# Editing a minibinder against a bacterial DUF488 protein

The starting design is an 89-residue minibinder with an aspartate-rich loop followed by four strands, set against a bacterial DUF488 domain-containing protein.

Target: MRFYTIGVYGSTEQSFFDKLKENKIDTFCDIRQRRGVRGKKYAYVNSLYLQKKLKECGIRYLYVPNLAPTSEIRNIQKKTDKKDNISKSNRVQISKDFELEYKNKVLSTFDFDSFITNLETSSAATNVVLFCVEETAEACHRSIVANALHLKYNNFIKNL

Starting design: QDDDDDDDDDDDDDDDEVIASYEVYENVGDQEISYLYELFRRGNKAYLYVFLLIGGSFTEWYAQITEEQLEFLLNNPDISLDALLAIAQ

Predicted complex (target, then binder):
């Protein structure tokens, strides 16, 4: 099973879905806490529209809320961003405090073996993408998840 | 009202405190109708955001709501689209 990561900031609708098709993604894991995206610019990843487009592409959509950061964890990053006068769309790196808290409270209780088994048995997943909105994987918890999968299973990882 | 917002408003919602988010799926004849709505605060004001998807087309809007309307929506997560639109005006 091969894992990818993808963001949306800096993309267009066409470039976003072309990346999925080019990499033969068959399973799309949405790991966001907030799935609504206000505004026309990135409306193609608003949960409802996204699910419809993925279905048209033959890509299975899977919501994985147990990998989403909690509101308390998100507030750690919001405080750091505010201190540094950085917006979410301009962030290039997640804070170390966020990373530590996310690992200790979310990943420590996440059943990776069940997650992999469900992907294998229910969808025969081969090319799985982890999604959150930030432009770079390092600005988002998706990089922490991808690294954890690689350390545990020694699987292929690629940031799209 | 929200149509009066400029085009640069589309990529920065970091100041919004999302209280709740709901996805509702309906069918009217052969037409799939689905909508996402979010209850959020910006400063001390409460808002309702709606994303409506009909077939392959979408529209979106948001409106300021009262605290009474916020509490009503929190207690009625299965609200119909017509009732939701009556609140959002």
């Amino acid at each position: 099973m091969r894992f990818y990561t993808i963001g949306v900031y800096g993309s267009t609708e066409q470039s976003f879905f072309d990346k999925l098709k080019e990499n033969k993604i068959d399973t799309f894991c949405d790991i966001r806490q907030r799935r609504g995206v206000r505004g026309k610019k990135y409306a193609y990843v608003n949960s409802l529209y996204l699910q419809k487009k993925l279905k048209e592409c033959g890509i299975r959509y899977l919501y994985v809320p147990n990998l989403a950061p909690t509101s308390e964890i998100r507030n750690i990053q919001k405080k750091t961003d505010k201190k540094d006068n950085i917006s979410k769309s301009n962030r290039v790196q997640i804070s170390k405090d966020f990373e530590l808290e996310y690992k200790n409270k979310v990943l420590s209780t996440f059943d990776f073996d069940s997650f992999i088994t469900n992907l294998e048995t229910s969808s025969a997943a081969t090319n799985v993408v982890l999604f959150c909105v930030e432009e770079t994987a390092e600005a988002c918890h998706r990089s922490i998840v991808a690294n954890a999968l690689h350390l545990k299973y020694n699987n292929f990882i690629k940031n799209l | 009202q929200d149509d009066d917002d400029d085009d640069d408003d589309d990529d920065d919602d970091d100041d919004d405190e999302v209280i709740a988010s709901y996805e509702v799926y309906e069918n009217v004849g052969d037409q799939e109708i689905s909508y996402l709505y979010e209850l959020f605060r910006r400063g001390n004001k409460a808002y309702l955001y709606v994303f409506l998807l009909i077939g392959g087309s979408f529209t979106e809007w948001y409106a300021q709501i009262t605290e009474e309307q916020l509490e009503f929506l929190l207690n009625n997560p299965d609200i119909s689209l017509d009732a939701l639109l009556a609140i959002a005006q």

The binder's strands lie across the target's R34–G39 loop and the helix carrying L48 and Y49, while its acidic loop reaches target R34, R38 and K88. All structures and binding outcomes here are computed predictions, not measurements.

## E23→L

Binder E23, on the first strand, forms a salt bridge with target R35, hydrogen-bonds to S47 and touches L48. Claim: E23→L and the running best, for now the starting design, have about equal predicted binding. True or false?

Prediction: False; the mutant binds worse. It has no reliable pose, so its contacts are unknown, but losing the charge beside target R35 is a plausible cause.

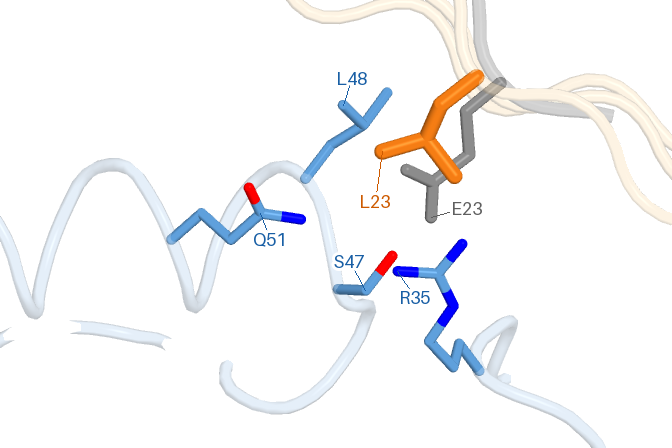
E23→L, with the old side chain gray, the new one orange, and target R35, S47, L48 and Q51 blue. In every panel, a dashed line is a polar contact in that particular model; the discussion ignores those that don't recur across predictions.

## Y25→L

Binder Y25, on the same strand, rests against target L48 and hydrogen-bonds to Q51. Does Y25→L help or hurt?

Prediction: Neither. Leucine makes no lasting target contact, suggesting that the tyrosine's contacts contribute little. The running best keeps Y25.

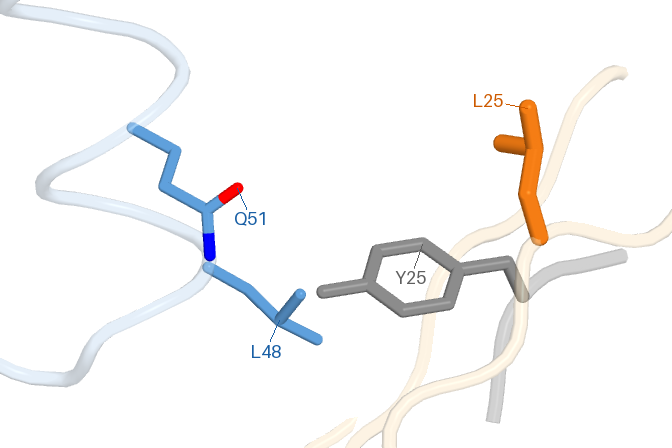
Y25→L beside target L48 and Q51.

## S21→E

Binder S21, also on the first strand, has no consistent target partner. Before S21→E goes on the order sheet, is it expected to hurt binding?

Prediction: No, it helps. Glutamate lies against target R35, forming a salt bridge and a hydrogen bond to its backbone. The longer, charged side chain probably spans a gap that serine cannot. S21→E is carried forward.

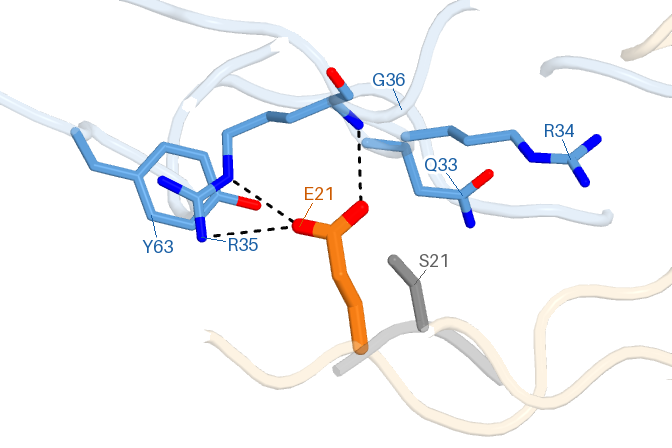
S21→E beside target R34, R35 and G36.

## Y35→F/F58→L

Binder Y35, on the second strand, grazes target L48; binder F58, on the fourth, leans on target K40 and A43. True or false: Y35→F/F58→L weakens predicted binding.

Prediction: False; binding strengthens. F35 still only grazes target L48, while L58 settles against target N46 and L48. Leucine may fit this surface better, though neither edit can be credited alone. Both join the running best.

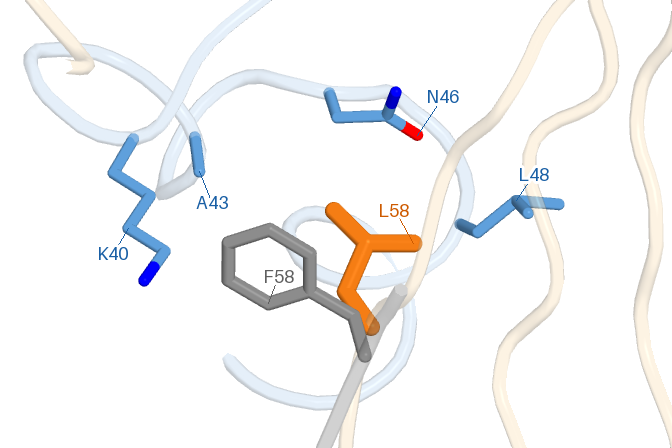
F58→L among target K40, A43, N46 and L48.

## E60→Q

Binder E60, on the fourth strand, touches target R38 and hydrogen-bonds to the G39 backbone. Claim: E60→Q leaves predicted binding about equal to that of the running best. True or false?

Prediction: False; the mutant binds far worse. Glutamine keeps both contacts, but the pose shifts and binder F51 loses target G36 and V37. A negative charge may help align the binder on this basic loop. E60 stays.

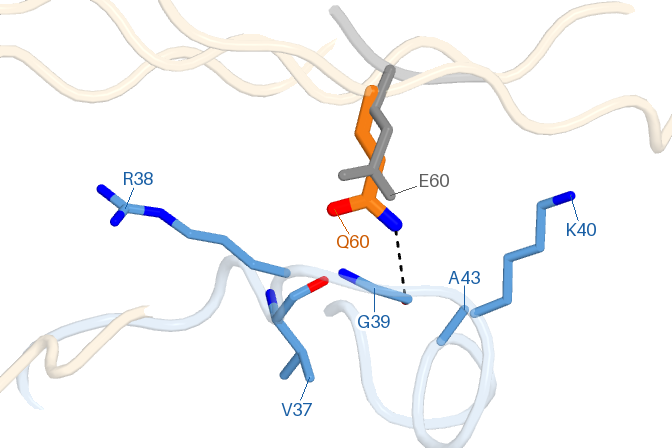
E60→Q near target V37, R38 and G39.

## V18→F

Binder V18, on the first strand, sits against target R34. Does V18→F help or hurt?

Prediction: It helps. Phenylalanine covers target Q33 as well as R34, and its backbone hydrogen-bonds to S71. The ring probably buries more surface, although contacts also change elsewhere, with binder D11 gaining a salt bridge to target R34 as D13 loses one. V18→F is carried forward.

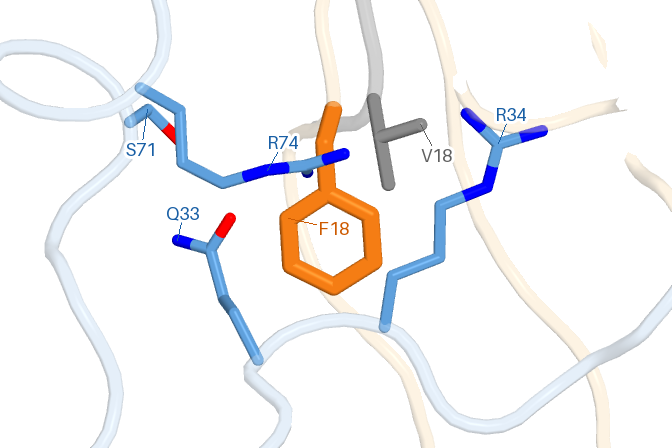
V18→F with target Q33, R34, S71 and R74.

## D10→L/R42→F

Binder D10, in the acidic loop, touches and hydrogen-bonds to target Y9. Binder R42, on the second strand, sits near target R38, another positive charge. Before ordering D10→L/R42→F, should we expect it to hurt binding?

Prediction: Yes, binding suffers. L10 only brushes target R38, and F42 finds no regular partner. Any relief of charge repulsion is apparently outweighed, but this pair cannot show which edit is responsible. Neither is kept.

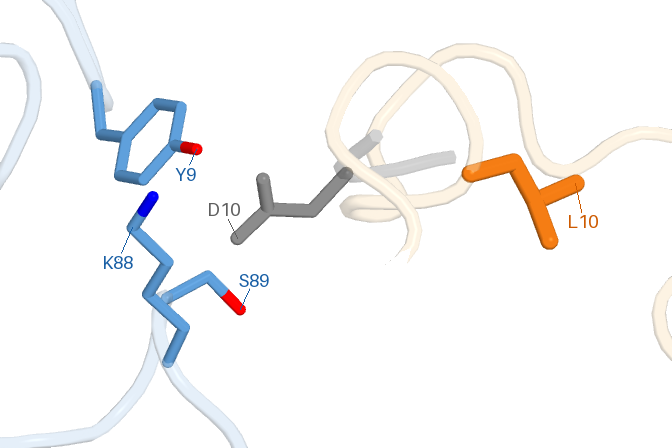
D10→L near target Y9, K88 and S89.

## Y49→P

Binder Y49, on the third strand, lies against target R38. True or false: Y49→P makes a weaker binder in the model.

Prediction: False; binding barely shifts. Proline makes only glancing contact with target R38, and the binder's acidic loop trades salt bridges. Proline usually disrupts strands, and the contacts do not explain its tolerance here. The running best is unchanged.

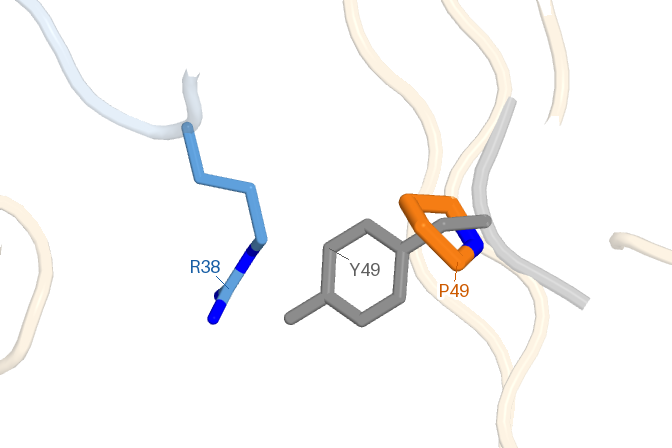
Binder Y49→P beside target R38.

## F51→M

Binder F51, on the third strand, covers target G36, V37 and R38. Claim: F51→M and the running best are predicted to bind about equally. True or false?

Prediction: False; the mutant binds much worse. Methionine contacts target N46 and L48 instead. A flat, rigid ring likely fits the G36–R38 stretch in a way that a flexible chain cannot. F51 stays.

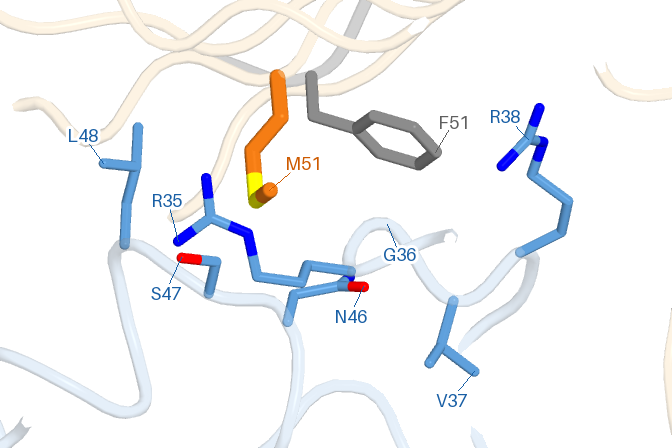
F51→M with target G36, V37, R38, N46 and L48.

## D10→G

Binder D10 still lies against target Y9 and hydrogen-bonds to it. Does removing its side chain with D10→G help or hurt?

Prediction: Neither. Glycine gives up target Y9 and just skims R38, so the Y9 contact looks dispensable. The edit is not adopted.

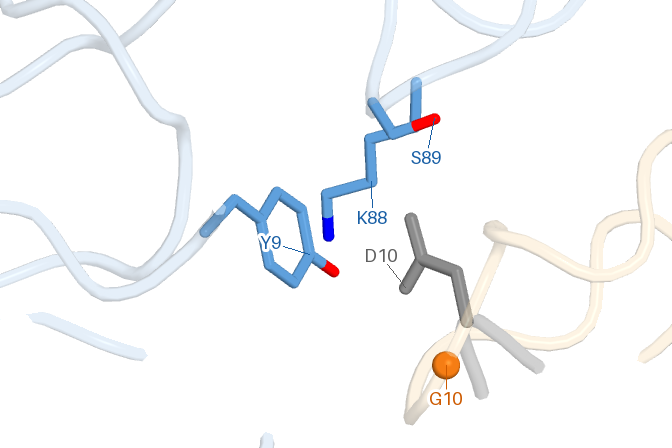
D10→G near target Y9, K88 and S89.

## D10→S

D10→S places a small, uncharged polar group at the same binder position, facing target Y9. Before it goes on the order sheet, is it expected to hurt binding?

Prediction: No, it is essentially neutral. Serine preserves the hydrogen bond to target Y9. With so many aspartates nearby, this one charge probably matters little. The running best keeps D10.

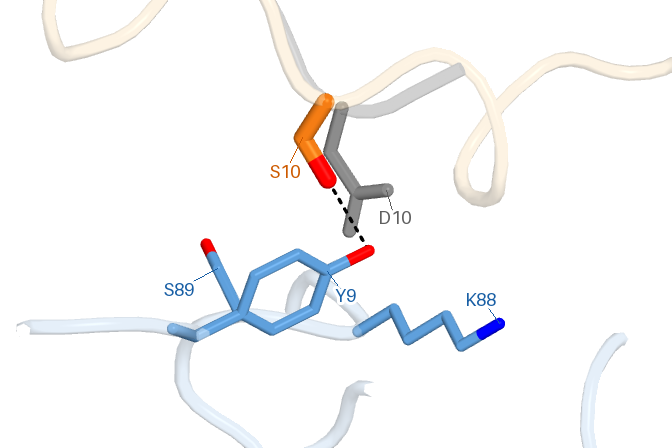
D10→S near target Y9, K88 and S89.

## E60→N

Binder E60 meets target R38 and the backbone of G39. True or false: E60→N weakens predicted binding.

Prediction: True; binding weakens. The shorter asparagine keeps the hydrogen bond to target G39 but no longer rests on R38. Both amides retain that bond and still fare worse, which points to the missing charge. E60 is retained.

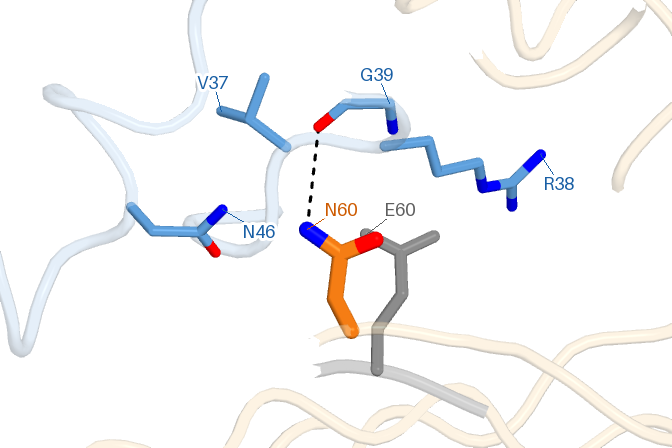
E60→N beside target V37, R38, G39 and N46.

## L53→Q

Binder L53, on the third strand, nestles against L48 and K52 of the target helix. Claim: L53→Q roughly matches the running best in predicted binding. True or false?

Prediction: False; the mutant binds worse. Glutamine still touches target L48 and hydrogen-bonds to the target backbone at L48 and Y49, but loses K52. The new bonds probably do not repay the cost of stripping water from an amide. L53 stays.

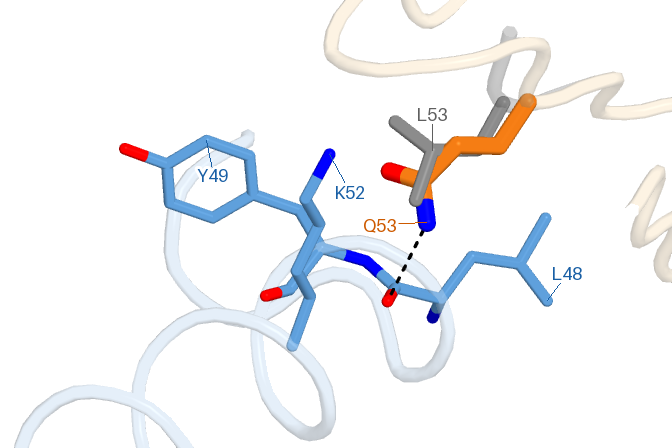
L53→Q against target L48, Y49 and K52.

## D6→N/D10→S

In the binder's acidic loop, D6 has no stable target contact, while D10 engages target Y9. Does D6→N/D10→S help or hurt?

Prediction: Neither. N6 brushes target K41 and S10 has no lasting partner, suggesting that this end of the loop can spare some charge. The pair is not carried forward.

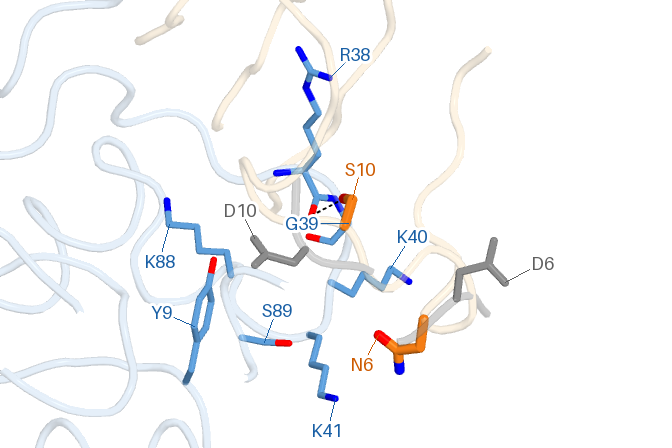
D6→N/D10→S with target Y9, R38, K41 and K88.

## L58→N

Binder L58, on the fourth strand, rests on target N46 and L48. Before ordering L58→N, should we expect it to hurt binding?

Prediction: Yes, binding suffers. Asparagine leaves both partners and scarcely reaches target Y49. Since it is close to leucine in size, lost hydrophobicity is the likely cause. L58 stays.

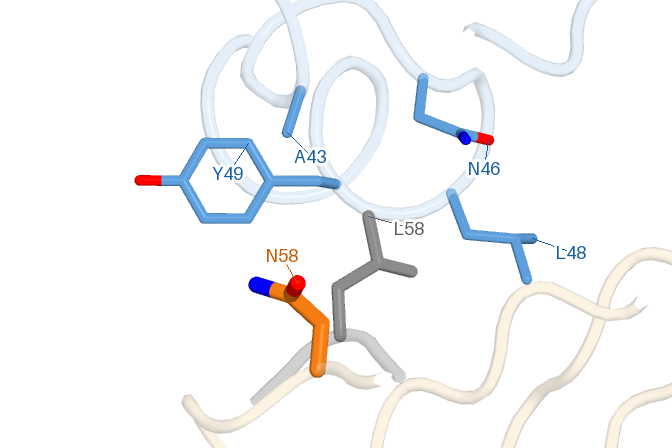
L58→N among target A43, N46, L48 and Y49.

## What this target wants

The best design overall carries V18→F/S21→E/Y35→F/F58→L. It is predicted to bind far better than the starting design, with a confidently modelled interface.

Final design: QDDDDDDDDDDDDDDDEFIAEYEVYENVGDQEISFLYELFRRGNKAYLYVFLLIGGSLTEWYAQITEEQLEFLLNNPDISLDALLAIAQ

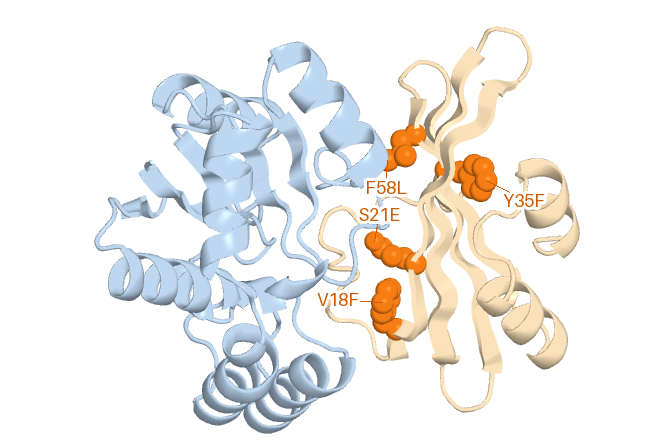
The final complex, with the target pale blue, the binder pale orange and side chains that differ from the start as orange spheres.

The predictions favor acidic side chains facing the target's basic loop: binder E21 and E23 at target R35, and binder E60 beside target R38 and G39. They also favor aromatic rings on that loop, with binder F18 over target Q33 and R34 and binder F51 over target G36–R38. Around target L48, they favor hydrophobic side chains, here leucines at binder positions 53 and 58, though the gain with L58 is never separated from Y35→F.

Binder positions 6, 25 and 49 tolerate the edits tried, and position 10 accepts glycine or serine. The predictions argue against removing the charge at binder 23 or 60, replacing the ring at 51 with methionine, putting polar amides at 53 or 58, and combining D10→L with R42→F.